# Substitutions in a minibinder against a DUF1284 protein

The target is a DUF1284 domain-containing protein from Bacillota: MTRLRGHHLFCATLFQGSGYDQAFTAQMERTLAALEAGEDFTLCAGPDSLCAACPNLRPGERCAHGTSDVARRDAAALAAVGFQPGQSLSPSQAGERLRQVTESQWGSVCAGCRWRKAGLCSWGLFQRLRAQRFV

The starting design is a 76-residue minibinder: GREEREFRRLLRRMLRFLRRNGLRFRFRIVPSGRVWIFLEFDMNERSIRRMRRFMRFLERFPRLRDRVIVFMMDPN

Predicted complex (target, then binder):
Amino acid sequence: MTRLRGHHLFCATLFQGSGYDQAFTAQMERTLAALEAGEDFTLCAGPDSLCAACPNLRPGERCAHGTSDVARRDAAALAAVGFQPGQSLSPSQAGERLRQVTESQWGSVCAGCRWRKAGLCSWGLFQRLRAQRFV
Amino acid sequence: GREEREFRRLLRRMLRFLRRNGLRFRFRIVPSGRVWIFLEFDMNERSIRRMRRFMRFLERFPRLRDRVIVFMMDPN
Repeated sequence: MTRLRGHHLFCATLFQGSGYDQAFTAQMERTLAALEAGEDFTLCAGPDSLCAACPNLRPGERCAHGTSDVARRDAAALAAVGFQPGQSLSPSQAGERLRQVTESQWGSVCAGCRWRKAGLCSWGLFQRLRAQRFV
Repeated sequence: GREEREFRRLLRRMLRFLRRNGLRFRFRIVPSGRVWIFLEFDMNERSIRRMRRFMRFLERFPRLRDRVIVFMMDPN
């Protein structure tokens, strides 16, 4: 069963991974294929299926890019869509809630994001991608 | 049909754009008909400029843009 942490739900259409390698890419492809097929997934607190393959995962379920920051973003993401850790969802259910997220909520989830700071992710991109995915 | 032939023409144009602009990639066409582009990407100024150029390319072709999903893979 695919497990997704909160901010990965927001980035599902961009899956902007850190630490590129063959194992991470393979896990990302499996995750995307499951979501595209409409398979249910489980929300989780802490590291998820993508983190398990990520070279930045450190002992103690820590993230090399900032454990506290990613946890804050996860909580903000789940609050914005009204879901809880441990909950199982279909991609369609997730998509319905993502399409209701406001610019302010997106801004809170994605505050401090490296991709946003680099200008490669934006509110406009999020709006476009949520309309195309999780349908 | 005609619409699918046009999409494949635009797709080939996109793949050529990626190669000519030095963006290393893999792609697959998934059962829904969408195309997944996996870009190798280092978070540095050169890569960011190349990515922005690609994003501007996609904005010029909505029928291509709306069927393509881009995944940026930072090896660091």

The site spans two stretches of the target. In one, a loop from Phe15 to Asp21 leads into a helix bearing Glu29, Leu32 and Glu36. The other offers a hydrophobic patch of Trp115, Ala118 and Leu120, followed by the polar Arg128, Gln132 and Arg133.

Initially, binder Arg26, Arg28 and Arg34 form salt bridges with the two target glutamates, while binder Phe41, Met43, Met51, Met55 and Met72 cover the patch. Structures and binding outcomes alike come from computed models of the complex, not from measurement. Each variant is compared with the reference, the best design up to that point.

## F38W and R65K

The F38W/R65K variant is expected to bind less avidly than the starting design. Binder Phe38 originally lies against target Glu29, and binder Arg65 against the like-charged target Arg128. The variant cannot be placed reliably on the target, so its contacts cannot tell us whether the larger ring or the lysine is responsible.

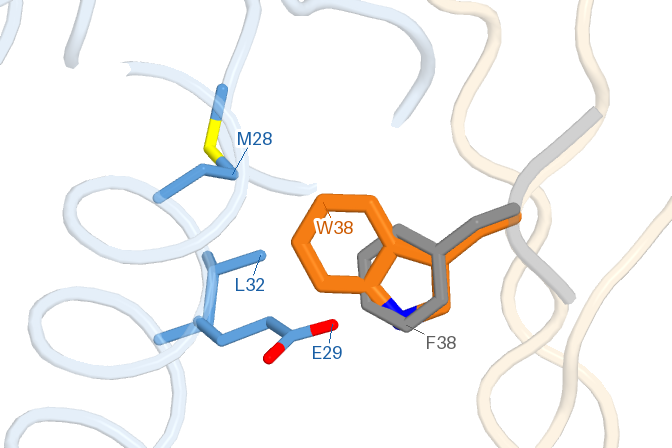
F38W is shown near target Met28, Glu29 and Leu32, with the old side chain gray, the new one orange and target residues blue. These views use one predicted model apiece and draw its polar contacts as dashes; only those that persist from model to model count as bonds in the text.

## I69Q and M72R

With I69Q and M72R, predicted binding weakens. In the reference, binder Ile69 rests on target Arg133, and binder Met72, on the same third strand, meets target Gln16, Trp115 and Leu120. No dependable binding geometry emerges for the variant. Burying a charge against the hydrophobic patch is a plausible cost, although the glutamine may contribute.

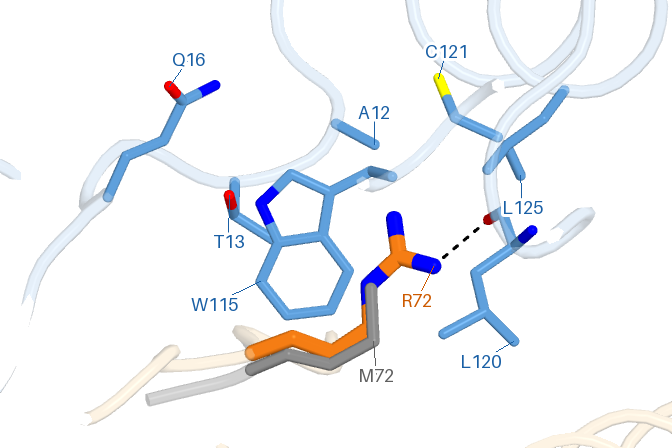
M72R is shown with target residues including Gln16, Trp115 and Leu120.

## E40H and P75F

Introducing E40H and P75F leaves predicted binding essentially as it is. Binder position 40 makes no lasting target contact as either residue. Near the binder's C terminus, Phe75 settles against target Tyr20, which proline only grazed, but the added aromatic contact brings no evident benefit.

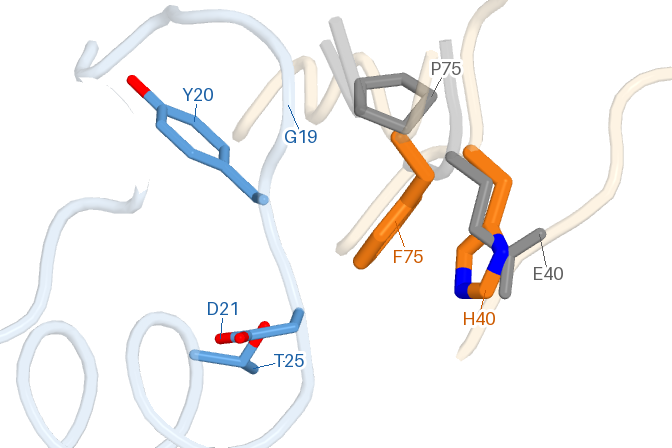
P75F and E40H are shown with target Gly19, Tyr20, Asp21 and Thr25.

## R34N and N76Y

The R34N/N76Y variant is predicted to bind about as well as the reference. Binder Arg34 forms a salt bridge with target Glu36 and a hydrogen bond to the backbone of target Gln132; the shorter asparagine loses both. Binder position 76 only brushes target Tyr20 either way. New contacts from binder Met72 and Met73 to target Phe15 and Gly19, respectively, may compensate.

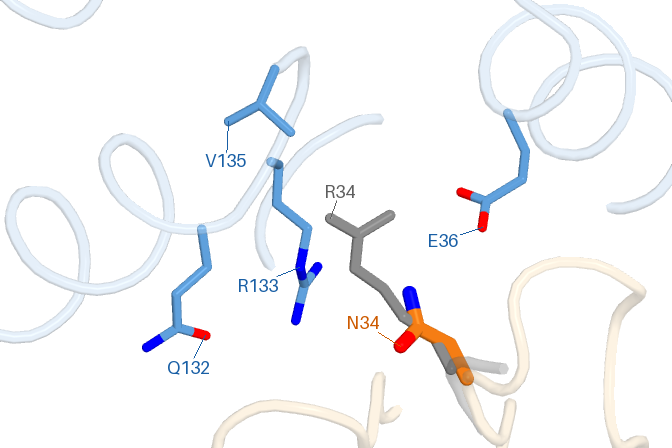
R34N is shown beside target Glu36, Gln132 and Arg133.

## R65E and V70L

With R65E and V70L, predicted binding improves, and this variant becomes the reference. Glu65, in the binder's third helix, replaces a like-charge encounter with a salt bridge to target Arg128. Binder Leu70 scarcely reaches target Gln16, so charge reversal is the likelier cause, though it is not tested alone. Elsewhere, the backbone of binder Val68 gains a hydrogen bond to target Arg133, and binder Arg26 loses its bridge to target Glu29.

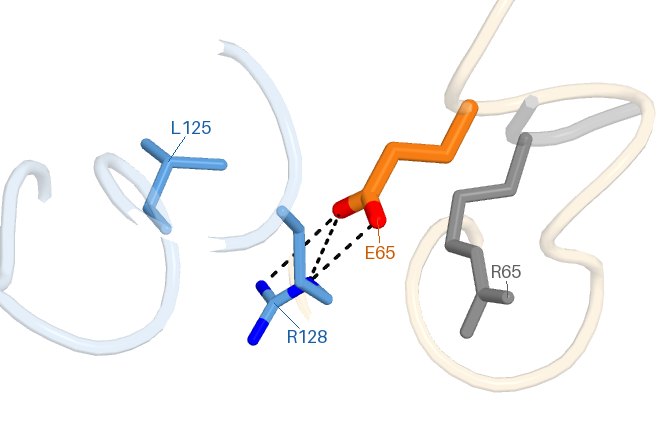
R65E is shown beside target Leu125 and Arg128.

## M55R and D74E

Making M55R and D74E in the binder has little effect on computed binding. Arg55 exchanges methionine's packing against target Leu120 for a hydrogen bond to that residue's backbone and contact with target Leu125. Glu74 gains a salt bridge to target Arg114 and a backbone hydrogen bond with target Gly19. The cost of stripping water from charged groups may cancel these gains.

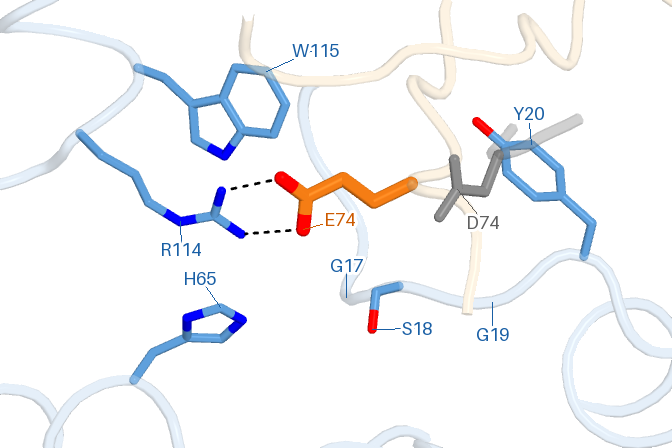
D74E is shown with target residues including Gly19, Arg114 and Trp115.

## I69V and F71Q

The I69V/F71Q variant is expected to bind much as the reference does. Binder Val69 still contacts target Arg133. Binder Gln71 keeps the ring's contacts with target Gln16, Met28 and Leu32 and adds a hydrogen bond to the backbone of target Ala12. An aromatic ring therefore seems dispensable here.

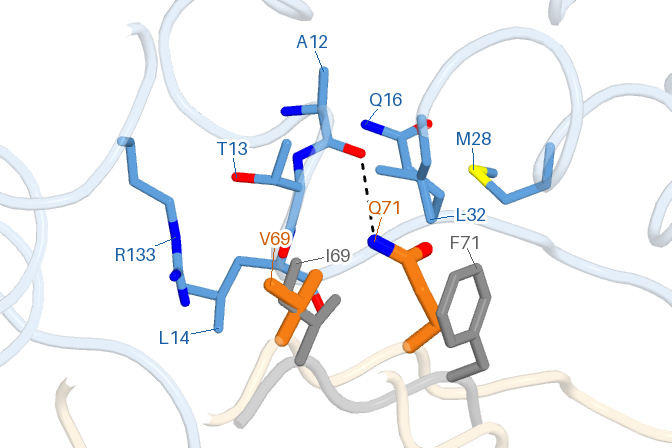
F71Q and I69V are shown with target residues including Ala12, Gln16, Met28 and Arg133.

## D66S and I69N

With D66S and I69N, modelled binding holds steady. Binder Ser66 lies against target Gln132 as aspartate did. Binder Asn69 gives up isoleucine's packing with target Gln16 and Arg133, only skimming Leu32 and Arg133. Binder Arg34 now leans on target Arg133, which may offset the loss.

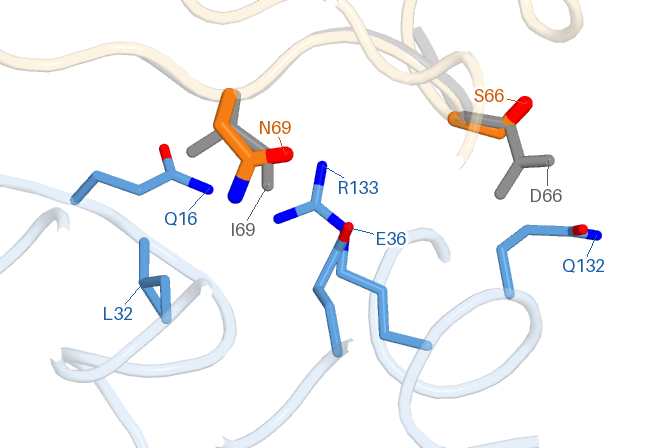
I69N and D66S are shown with target residues including Leu32, Gln132 and Arg133.

## M43T and L70H

Placing M43T and L70H in the binder weakens predicted binding. Met43 reaches from a binder loop onto target Arg114 and Trp115, whereas the short threonine hardly meets them. Binder His70 remains marginal to the interface, and binder Val68 loses its hydrogen bond to target Arg133. Reduced coverage of Trp115 is a reasonable, unproven explanation.

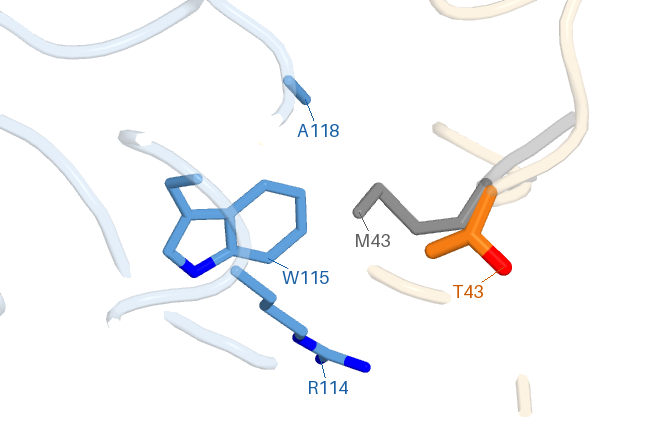
M43T is shown beside target Arg114, Trp115 and Ala118.

## M43W and D74V

The M43W/D74V variant is predicted to bind more avidly than the reference, and both substitutions are carried forward. Binder Trp43 retains the contacts with target Arg114 and Trp115, and its broad indole ring plausibly suits those flat side chains better than methionine does. Binder Val74 only grazes target Gly19 and Tyr20, but removing a charge there could also help. Binder Met55 meanwhile moves from target Leu120 to Phe15.

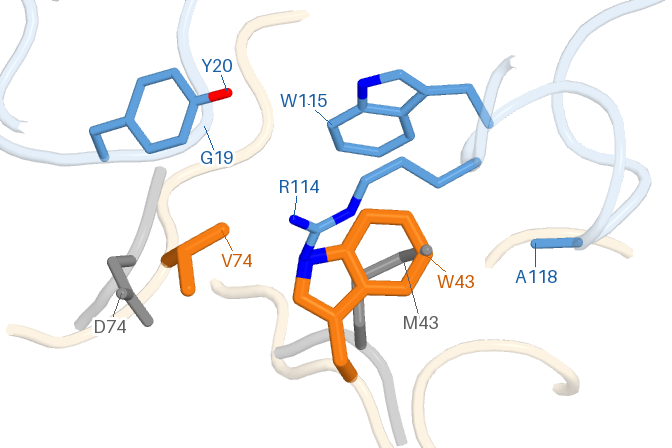
M43W and D74V are shown with target Gly19, Tyr20, Arg114, Trp115 and Ala118.

## R34E and V74I

With R34E and V74I, predicted binding weakens sharply, and the variant finds no convincing placement. Binder Arg34 had paired with target Glu36, so glutamate would put two acids together. Since neutral asparagine was tolerated earlier, repulsion is a likelier cause than the missing bridge. Isoleucine adds little bulk at binder position 74 but cannot be excluded.

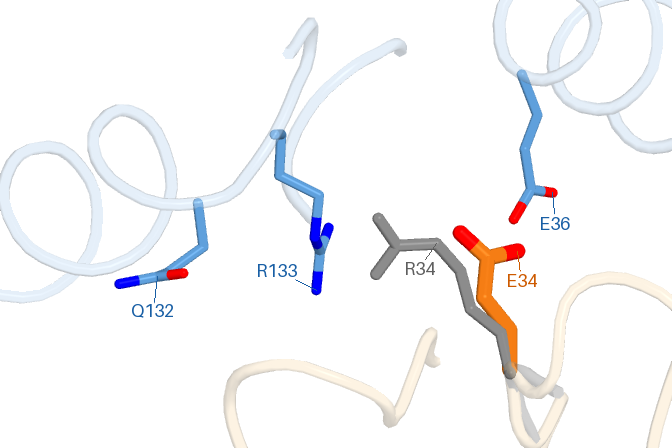
R34E, overlaid on the reference pose, is shown with target Glu36, Gln132 and Arg133.

## E65K and D66K

Introducing E65K and D66K greatly weakens computed binding. Binder Lys65 puts a positive charge beside target Arg128, where glutamate made a salt bridge. Both lysines form backbone hydrogen bonds with target Gln132, yet the binder shifts, and its Arg52 and Val68 lose contacts with target Leu120 and Arg133. This basic part of the target probably repels the added positive charge.

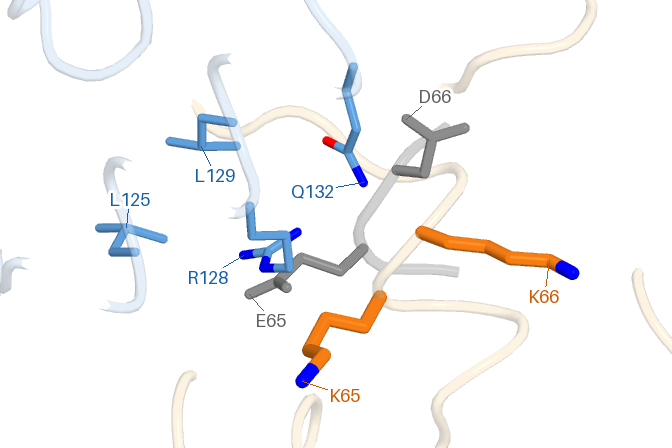
E65K and D66K are shown with target Leu125, Arg128, Leu129 and Gln132.

## M55L and V74P

The M55L/V74P variant is expected to bind about as avidly as the reference. Binder Leu55 contacts target Leu120 in place of Phe15 and Leu125, trading one hydrophobic contact surface for another. Binder Pro74 rests on target Tyr20 and Asp21, engaging that loop more closely than valine, without apparent net gain.

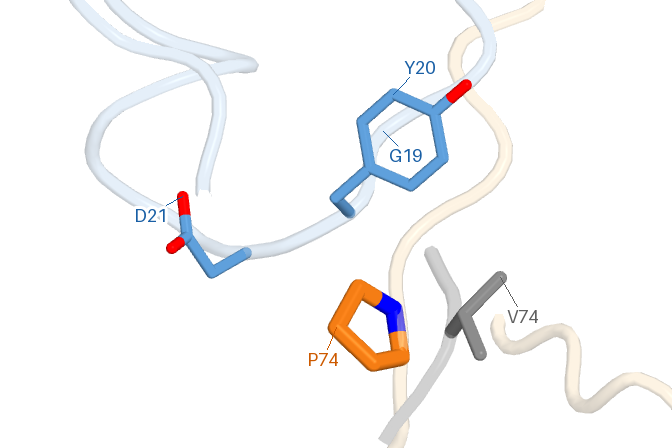
V74P is shown beside target Gly19, Tyr20 and Asp21.

## E59M and M72E

With E59M and M72E, predicted binding falls steeply, and the modelled arrangement is unreliable. The substitutions remove binder Glu59, a salt-bridge partner of target Arg128, and binder Met72, which sits against target Phe15 and Trp115. Both positive and negative charges at position 72 have now accompanied losses, suggesting that these aromatic surroundings need a nonpolar partner.

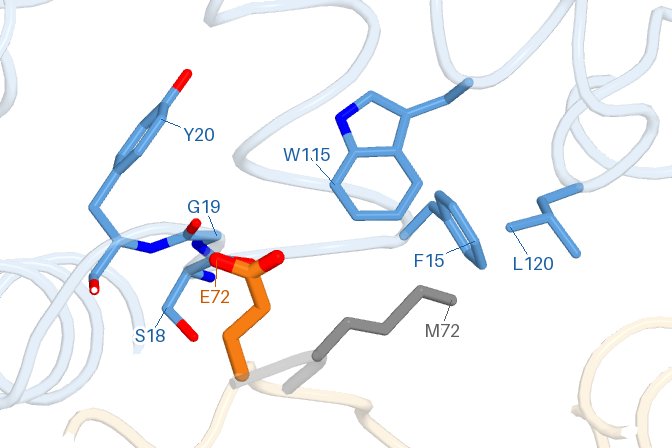
M72E, overlaid on the reference pose, is shown with target residues including Phe15, Trp115 and Leu120.

## E59V and D66E

Making E59V and D66E in the binder strengthens predicted binding, giving a new reference. Val59 gives up the salt bridge to target Arg128, and Glu66 contacts target Gln132 as aspartate did, so the local contacts do not explain the gain. Binder Trp43 now extends onto target Ala118 and Leu120, which may help, although binder Arg52 and Met55 lose some packing.

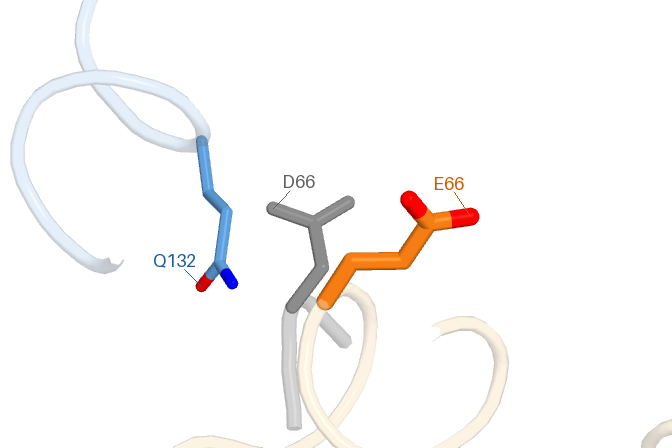
D66E is shown beside target Gln132.

## R34K and M51Y

The R34K/M51Y variant is predicted to bind far less avidly than the reference. Binder Lys34 preserves the salt bridge to target Glu36, and binder Tyr51 still touches target Leu120, but binder Trp43 loses its contact with that leucine. The bulky tyrosine may crowd the patch, though such modest contact changes hardly account for so large a loss.

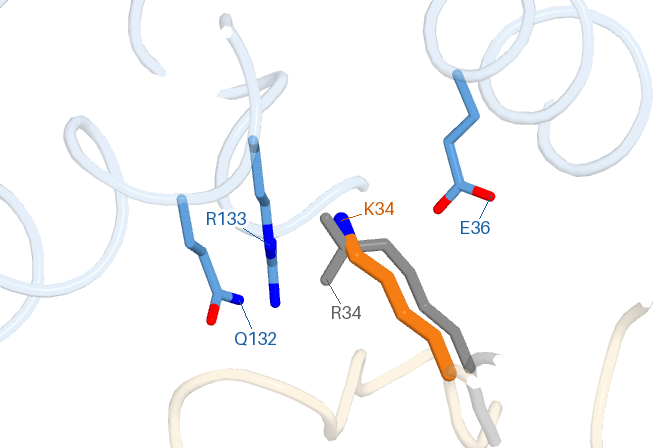
R34K is shown beside target Glu36, Gln132 and Arg133.

## E65N and V74S

With E65N and V74S, modelled binding weakens greatly. Binder Asn65 stays against target Arg128 and makes a backbone hydrogen bond, but cannot form a salt bridge. Binder Ser74 exchanges valine's contact with target Trp115, present in this reference, for backbone hydrogen bonds with target Gly17 and Ser18. These bonds apparently cannot replace the lost charge pairing and nonpolar contact.

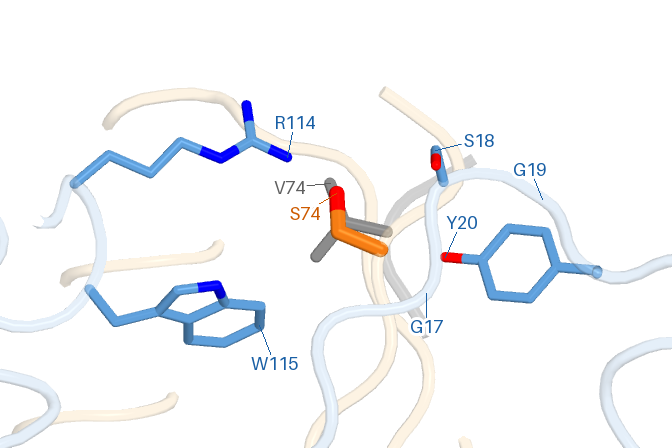
V74S is shown with target residues including Gly17, Ser18 and Trp115.

## E65M and V74M

Placing E65M and V74M in the binder severely weakens predicted binding. Met65 lies along target Arg128 and Leu129 without a complementary charge. Met74 keeps contact with target Trp115 and adds backbone hydrogen bonds with target Gly19 and Tyr20, while binder Trp43 and Arg52 lose packing around target Leu120. The missing salt bridge is again a likely cause.

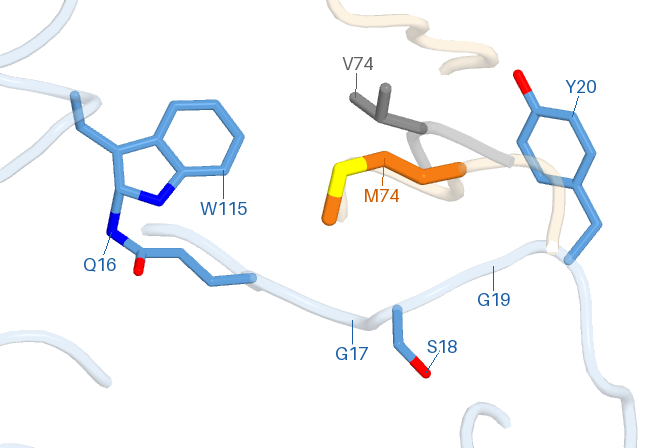
V74M is shown with target residues including Gly19, Tyr20 and Trp115.

## The design with M43W, E59V, R65E, D66E, V70L and D74V

The best design overall, predicted to bind far better than the start and with a confidently modelled interface, is: GREEREFRRLLRRMLRFLRRNGLRFRFRIVPSGRVWIFLEFDWNERSIRRMRRFMRFLVRFPRLEERVILFMMVPN

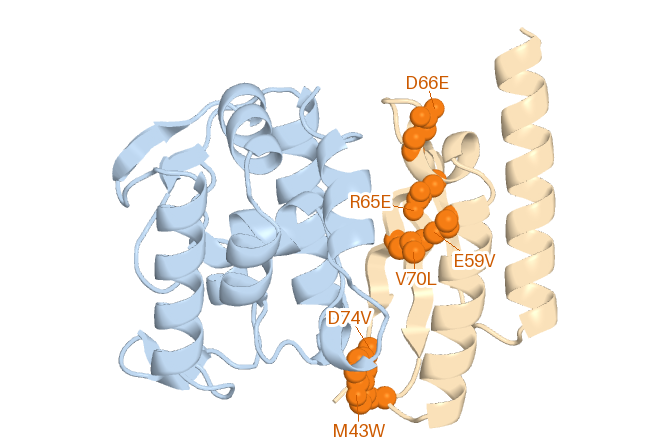
The final complex is shown with the target pale blue, the binder pale orange and side chains that differ from the start as orange spheres.

## What this target wants from a binder

The predictions favor glutamate at binder position 65, opposite target Arg128. Every variant that removes it fares much worse, although each carries a second substitution. They also favor nonpolar coverage around target Trp115 and Leu120, with a large residue such as tryptophan at binder position 43 and methionines at 51 and 72, supported by Phe41.

Along the target's acidic helix, binder Arg28 and Arg34 supply salt bridges while Trp36 and Phe38 supply packing. Position 34 also tolerates asparagine. Binder positions 55, 69 and 71 accept varied side chains, and the favored design has valine at 59 and 74, glutamate at 66 and leucine at 70, whose separate contributions are unresolved.

The predictions argue against a charge at binder position 72, an acid at 34, a neutral or positive residue at 65, a short side chain at 43 and possibly tyrosine at 51. Extra hydrogen bonds or packing at the binder's C-terminal tail bring no consistent predicted gain.